# Nanobody substitutions against a MarR-type protein from Secundilactobacillus

The surface this nanobody covers is a stretch of helix lined with leucines, threonines and glutamines, together with neighbouring loops. It belongs to an HTH MarR-type domain-containing protein from Secundilactobacillus. All structures and binding effects here are model predictions, and experiments could show something different.

Target sequence: MLTTAQLAGMRRFDRNYTYRLGLLAKHVFDTNLSWPEARVLMLIAETAPTSPKTVAAGLALDRSYTSRLINRLMAQSLLTKTPSAEDSRAVILELTTTGKQLNDTLNQLSDQQLRQLLDPLSPEEQQQVFDAIETLNRLLLP

Starting nanobody: QVQLVESGGGLVQVGGSLRLSCVVSGSLFSFFRVGWYRQAPGKRREMVADISSSGSTNYAGSVKGRFTISRDNAKKTSYLQMNNVKPEDTGVYYCRLGALDGYWGQGTQVTVSS

Predicted complex (target, then binder):
Amino acid sequence: MLTTAQLAGMRRFDRNYTYRLGLLAKHVFDTNLSWPEARVLMLIAETAPTSPKTVAAGLALDRSYTSRLINRLMAQSLLTKTPSAEDSRAVILELTTTGKQLNDTLNQLSDQQLRQLLDPLSPEEQQQVFDAIETLNRLLLP
Amino acid sequence: QVQLVESGGGLVQVGGSLRLSCVVSGSLFSFFRVGWYRQAPGKRREMVADISSSGSTNYAGSVKGRFTISRDNAKKTSYLQMNNVKPEDTGVYYCRLGALDGYWGQGTQVTVSS
Repeated sequence: MLTTAQLAGMRRFDRNYTYRLGLLAKHVFDTNLSWPEARVLMLIAETAPTSPKTVAAGLALDRSYTSRLINRLMAQSLLTKTPSAEDSRAVILELTTTGKQLNDTLNQLSDQQLRQLLDPLSPEEQQQVFDAIETLNRLLLP
Repeated sequence: QVQLVESGGGLVQVGGSLRLSCVVSGSLFSFFRVGWYRQAPGKRREMVADISSSGSTNYAGSVKGRFTISRDNAKKTSYLQMNNVKPEDTGVYYCRLGALDGYWGQGTQVTVSS
């Protein structure tokens, strides 16, 4: 049975960790991308060729809002939208060369941010963090 | 590969003006913040000005009102207009692109003489 103290502890972690990851910033790593735009770019990078429907579902976002995010990324030449060969009413999303390069750079910046967070820890302490993350991913984020 | 090349440095008299340029290779310039930094002999490198991808600017107090940073995304170039220069503005000026570690140019020397 969950206690008040356990729930308070989890809320404290959520708020502190989102702060440490910089999720309160309007833009990702001082780019011109919002967090929703960056998440759409990253999901397309991992799942392309994909569709607007799949992207919306994958991020649990509204279809209309997702379409606006996709259009903003297209306006910046980061992705393309082409008709499906099998169904001309369906569209396929893929990253451009610039989109792939930006995605790779965002991953490198995330790695630098994680190093700043973890490097002050001893190797044993780092291992404790990795073990806890593995547990959280398995139990809460399958 | 991202490369940054600064130019426009040189000798300038106190009270004079100089315009520095930073040309950036590659396709990512428009997405990232650009900054200008300077380093005098024996001192740490310090921020002079930066400009976000959306055009918002920030200046060190010592140069505010005298220097202007700008960017031209089509030319992948940032400019630092230095007006009313002072002896303390002497140093090597570096261009930086991006966040955290970032990408750095090799620098251009500015020398302010009386």

Numbering runs sequentially along each chain, with no antibody scheme. At the start, the binder's CDR1 residues L28, F31 and F32 gather around target L102, while L100 in CDR3 lies between target F29 and the helix. Each variant is built on and compared with the best design so far, the template.

## F31→I + A99→L

Once F31→I + A99→L is in the sequence, predicted affinity is much lower. In the template, binder F31 rests against target Q76, L78, T98 and L102, and A99 touches target F29. The variant cannot be placed reliably. Isoleucine may fill the aromatic ring's site poorly, but either substitution could be responsible.

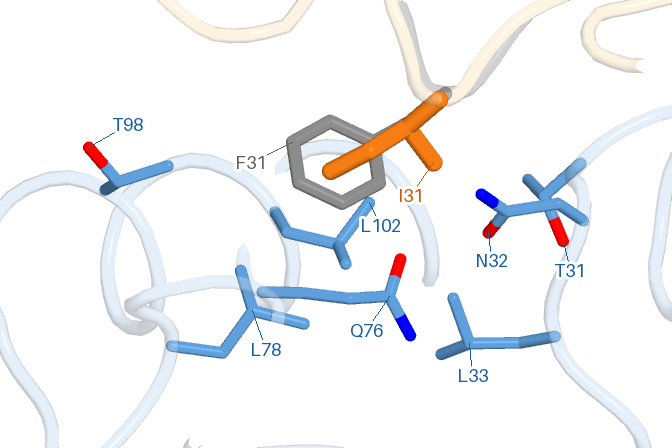
F31→I, with the old side chain in gray, the new one in orange, and target residues including Q76, L78, T98 and L102 in blue. Each close-up shows one of several predicted models, with close polar atoms joined by dashes; the text goes by what most predictions agree on, which may be fewer bonds.

## S53→G + D101→G

Following S53→G + D101→G, the modelled complex is far less stable. Binder S53 in CDR2 normally hydrogen-bonds to the backbone of target N32, and D101 lies against target Q112. No dependable arrangement emerges for the variant. Glycine removes these side chains and may also make both loops floppier.

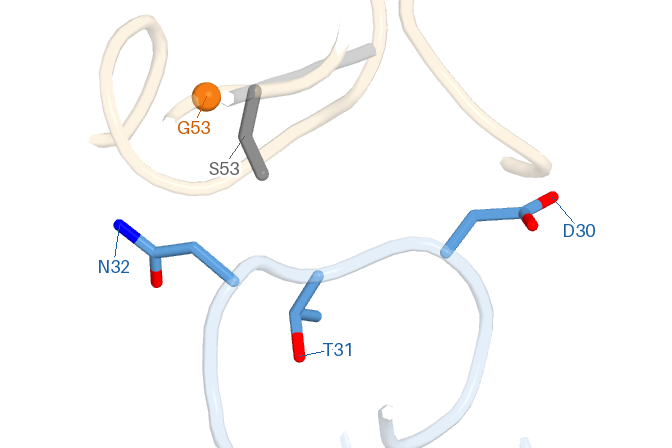
S53→G near target D30, T31 and N32.

## A99→G + Y103→E

If we introduce A99→G + Y103→E, we see looser predicted binding. Binder G99 loses alanine's contact with target F29, and E103 keeps no steady contact where tyrosine grazes target Q108. Binder R33 gains a backbone hydrogen bond with target D30, but L100 lets go of target Q112 and Q113. Weaker seating of CDR3 is a plausible cause.

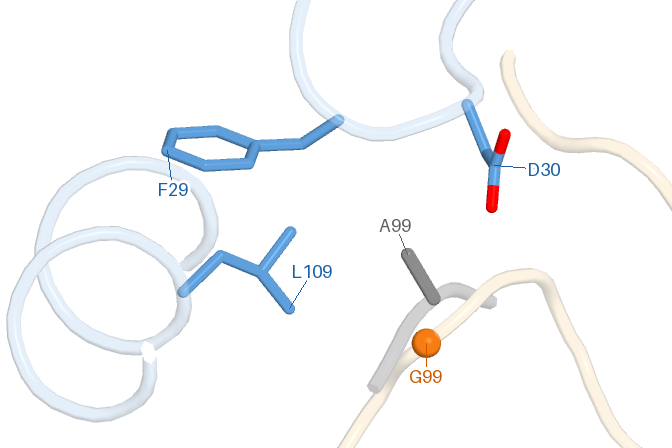
A99→G beside target F29, D30 and L109.

## L28→S + L100→H

Set against the template, L28→S + L100→H is predicted to bind far worse. Binder L28 covers target Q101 and L102, while L100 meets target F29, L109, Q112 and Q113. The variant's placement is uncertain, but making both leucines polar probably costs hydrophobic burial.

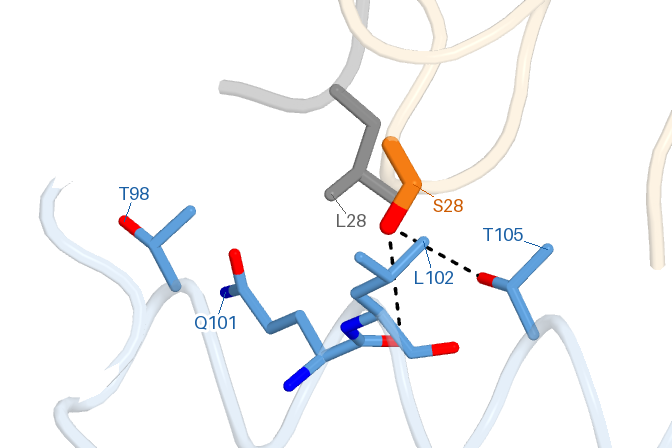
L28→S facing target T98, Q101, L102 and T105.

## S27→A + D101→F

Under S27→A + D101→F, computed affinity moves sharply downward. Alanine lacks the hydroxyl with which binder S27 can hydrogen-bond to target Q101, and phenylalanine replaces a small charged residue next to target Q112. Either could matter, and there is no trustworthy structure to tell them apart.

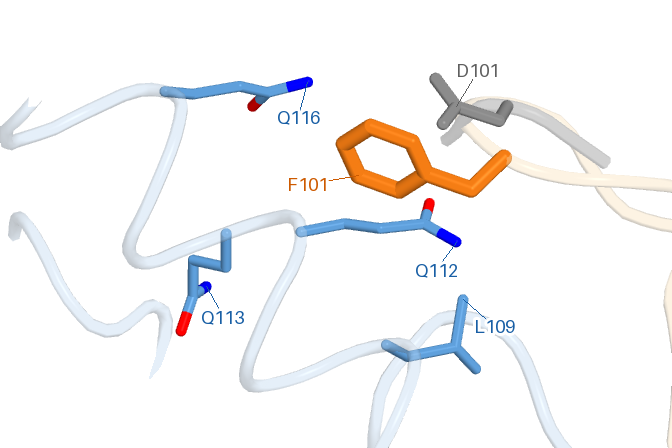
D101→F laid onto the earlier design's pose, with target L109, Q112, Q113 and Q116.

## F31→V + L100→F

With F31→V + L100→F in place, affinity is expected to be much lower. Valine shortens the binder side chain that reaches target Q76 and L78, while phenylalanine adds bulk between target F29 and L109. Underfilling one site or crowding the other would make sense, though the variant's binding mode is unresolved.

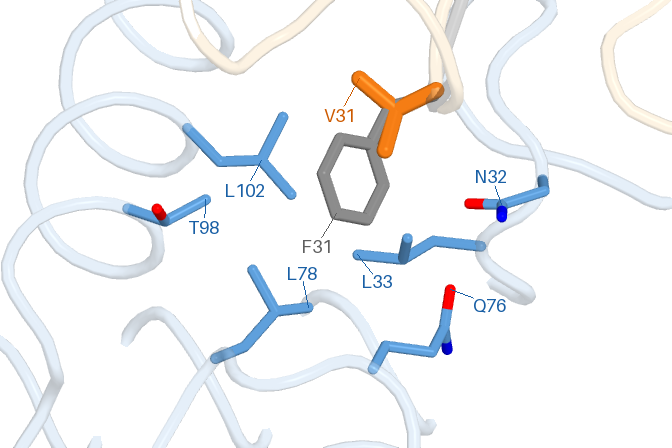
F31→V laid onto the earlier design's pose, among target Q76, L78, T98 and L102.

## F31→Y + L100→P

Following F31→Y + L100→P, the complex is predicted to be far more stable. Binder Y31 keeps the ring against target L78, T98 and L102 and adds a hydrogen bond to the backbone of target Q76. Binder P100 retains target F29 and Q113, trading L109 and Q112 for Q116.

Backbone hydrogen bonds also appear from binder R33 to target D30 and from binder A99 to target F29, and A99 now touches D30 too. Proline restricts the backbone and may hold CDR3 in a shape suited to this pairing, although its effect is not isolated. This variant becomes the template.

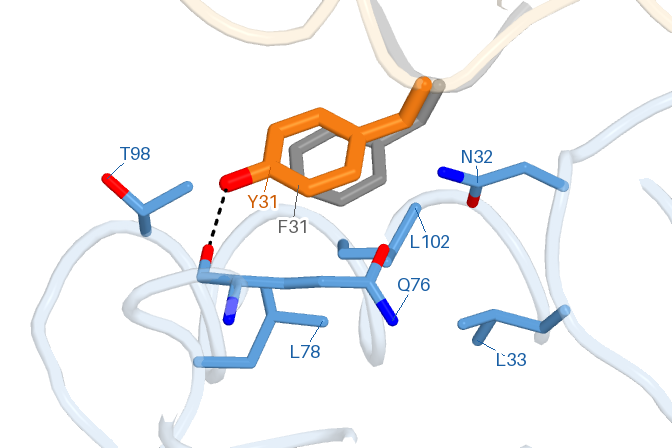
F31→Y among target N32, Q76, L78, T98 and L102.

## G98→K + Y103→F

When we introduce G98→K + Y103→F, modelled binding is much looser. In the new template, binder Y103 lies along target T105 and L109 and hydrogen-bonds to Q108, while binder G98 just brushes target F29 and D30. The variant has no convincing placement. Phenylalanine lacks the hydroxyl for that bond, and lysine may not fit where glycine does.

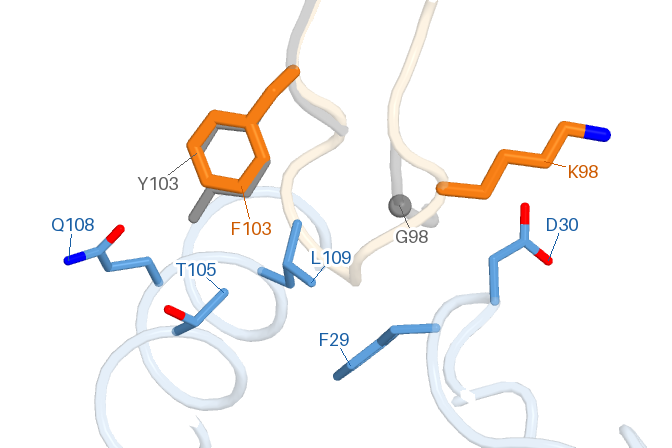
G98→K + Y103→F laid onto the earlier design's pose, with target F29, D30, T105, Q108 and L109.

## L28→M + G98→S

The L28→M + G98→S variant is judged far worse in predicted binding. Binder L28 here contacts target Q101, L102 and T105, and methionine is a fairly conservative replacement. That casts suspicion on adding even a small side chain at binder position 98, but with no reliable structure this remains a guess.

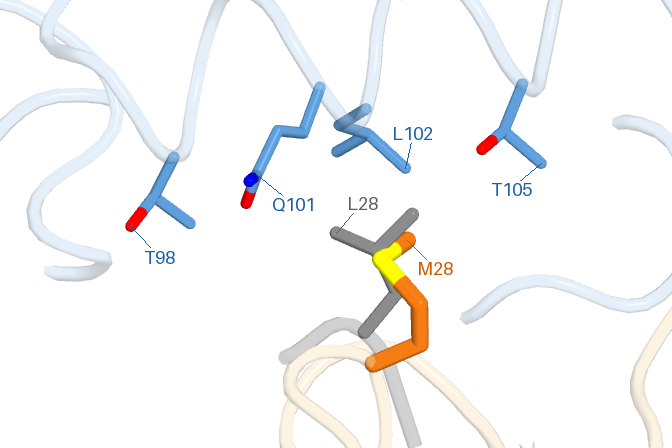
L28→M near target T98, Q101, L102 and T105.

## L28→V + Y31→F

Under L28→V + Y31→F, predicted affinity moves upward. Binder V28 keeps target Q101 and L102 but no longer reaches T105. Binder F31 gives up the hydrogen bond to target Q76 while still lying against it, and binder S27 gains a backbone hydrogen bond to target Q101.

The shorter valine may let CDR1 settle more comfortably. The tyrosine hydroxyl appears dispensable, which points toward P100 as the source of the earlier gain. This is the new template, carrying V28 and P100 with F31 restored.

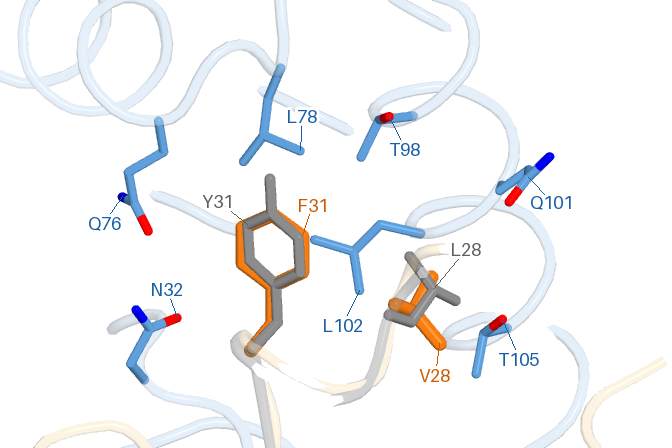
L28→V + Y31→F with target Q76, L78, T98, Q101, L102 and T105.

## A99→Q + Y103→A

Once A99→Q + Y103→A is introduced, computed affinity is much lower. Alanine strips away the binder ring that covers target T105 and L109, along with its bond to Q108. Glutamine puts a flexible polar group where binder A99 meets target F29 and D30. The variant's position is uncertain, so the blame cannot be divided.

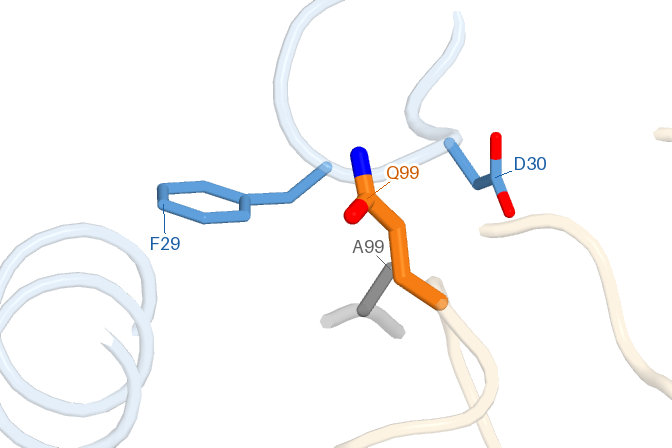
A99→Q next to target F29 and D30.

## F31→V + D101→Y

After F31→V + D101→Y, the modelled complex is far less stable. Binder V31 keeps its backbone bond with target N32 and touches target T31 and L102, but loses Q76, L78 and T98. Binder Y101 contacts target Q112, just as aspartate does. Binder S53 gains a hydrogen bond to target N32, while P100 loses target Q116. The space vacated by the phenyl ring is the likeliest problem.

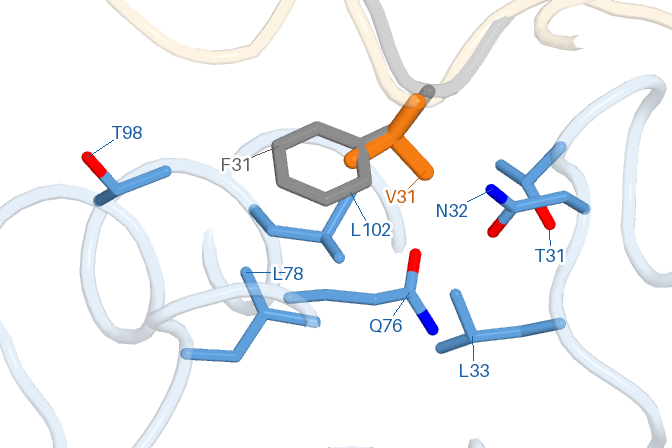
F31→V with target T31, N32, Q76, L78, T98 and L102.

## S53→Y + A99→Y

If we introduce S53→Y + A99→Y, predicted binding holds roughly steady. Where serine only skims target N32, binder Y53 rests on target T31 and N32 and hydrogen-bonds to target H27. Binder Y99 still touches target F29 and D30 but loses the backbone bond to F29. Binder P100 and D101 both gain interactions with target Q112.

Gains and losses may cancel, and the template stays. Since tyrosine fits at position 99, bulk alone is an unlikely explanation for the leucine and glutamine results there.

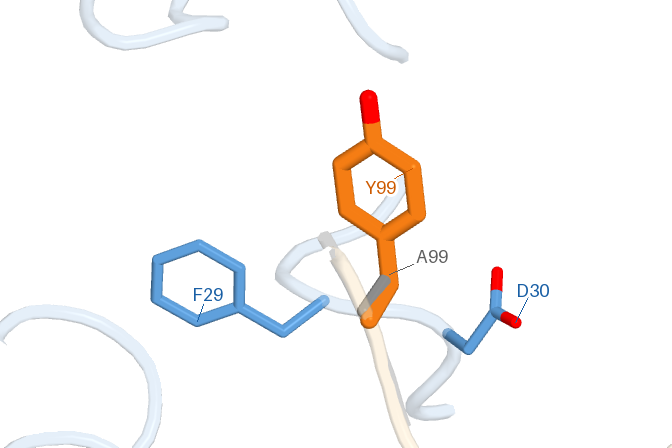
A99→Y beside target F29 and D30.

## R33→N + Y103→T

Compared with the template, R33→N + Y103→T is predicted to bind worse. Binder N33 preserves arginine's backbone bond and contact with target D30, although it has no positive charge. Binder T103 makes no lasting contact, leaving target T105, Q108 and L109 without the tyrosine. That is the more visible loss, but the charge could also contribute.

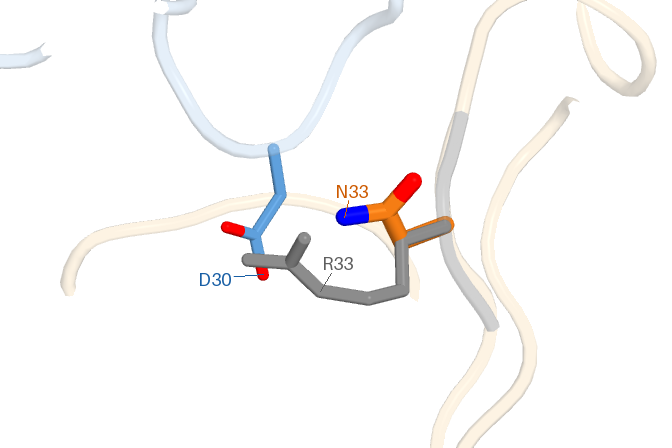
R33→N next to target D30.

## R33→S + P100→V

Under R33→S + P100→V, expected affinity drops steeply. Binder S33 keeps only the backbone bond with target D30. Binder V100 touches target F29 and L109, as leucine does in the starting design, and loses Q113 and Q116. This fits a special role for proline, though arginine is removed at the same time.

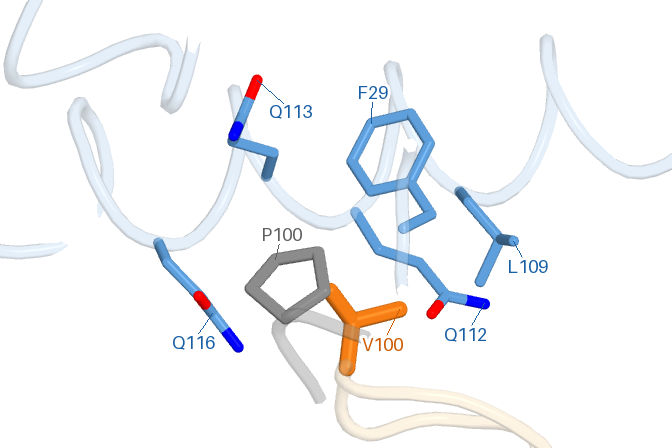
P100→V among target F29, L109, Q112, Q113 and Q116.

## F31→R + S53→A

With F31→R + S53→A in the sequence, predicted affinity is much lower. No credible bound structure results. Binder S53 contributes little contact in this template, so the likelier cause is placing a charged arginine in the ring's site between target L78 and L102.

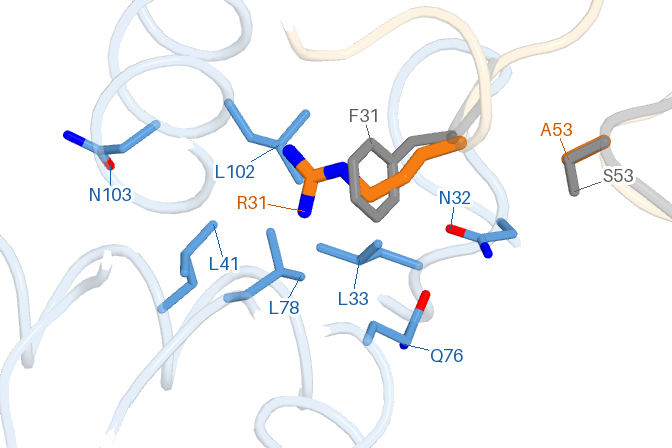
F31→R + S53→A laid onto the earlier design's pose, with target N32, Q76, L78 and L102.

## G98→Y + Y103→F

Following G98→Y + Y103→F, the computed complex is far less stable. Binder G98 sits just within reach of target F29, D30 and L109, where a ring may clash, and F103 cannot supply tyrosine's hydrogen bond to target Q108. The variant cannot be positioned with confidence, so both explanations stay open.

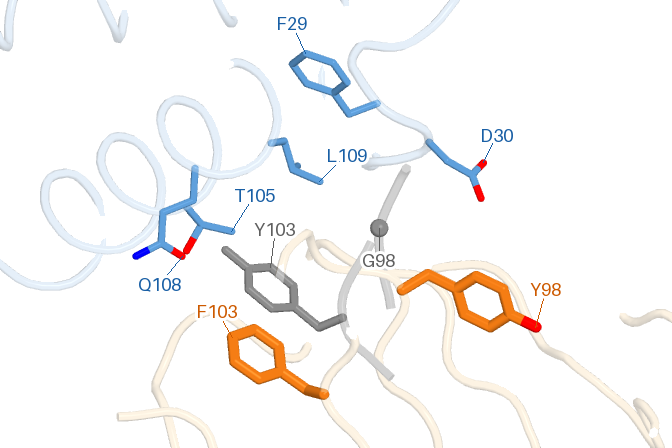
G98→Y + Y103→F with target F29, D30, T105, Q108 and L109.

## What this target wants from a binder

The best design overall is the starting nanobody with L28→V + L100→P. It is predicted to bind far better than the start, and its interface is modelled with confidence.

Final sequence: QVQLVESGGGLVQVGGSLRLSCVVSGSVFSFFRVGWYRQAPGKRREMVADISSSGSTNYAGSVKGRFTISRDNAKKTSYLQMNNVKPEDTGVYYCRLGAPDGYWGQGTQVTVSS

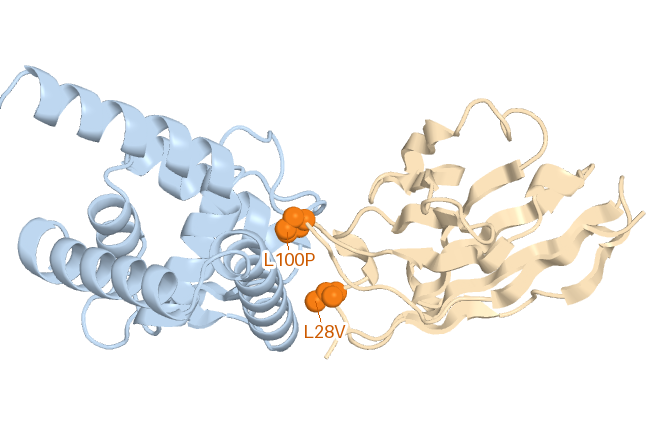
The whole final complex, with the target in pale blue, the binder in pale orange and the side chains that differ from the start as orange spheres.

In CDR1, the predictions favor an aromatic ring at binder position 31, reaching target L78, T98 and L102, and a compact hydrophobic residue at 28. Binder S27 hydrogen-bonds to target Q101, and binder F32, never substituted, covers target L102, T105 and L109.

In CDR3, they favor proline at 100, against target F29, Q113 and Q116, and tyrosine at 103, combining a ring for target L109 with a hydroxyl for Q108. Binder D101 and G102 meet target Q112. Backbone hydrogen bonds from binder F31, R33 and A99 hold the target loop at N32, D30 and F29, respectively.

The predictions argue against aliphatic or charged residues at binder position 31, any side chain at 98, and giving up P100 or Y103. Extra contacts from tyrosines at 53 and 99 bring no net predicted benefit. Every variant pairs two substitutions, so each single-position preference is an inference.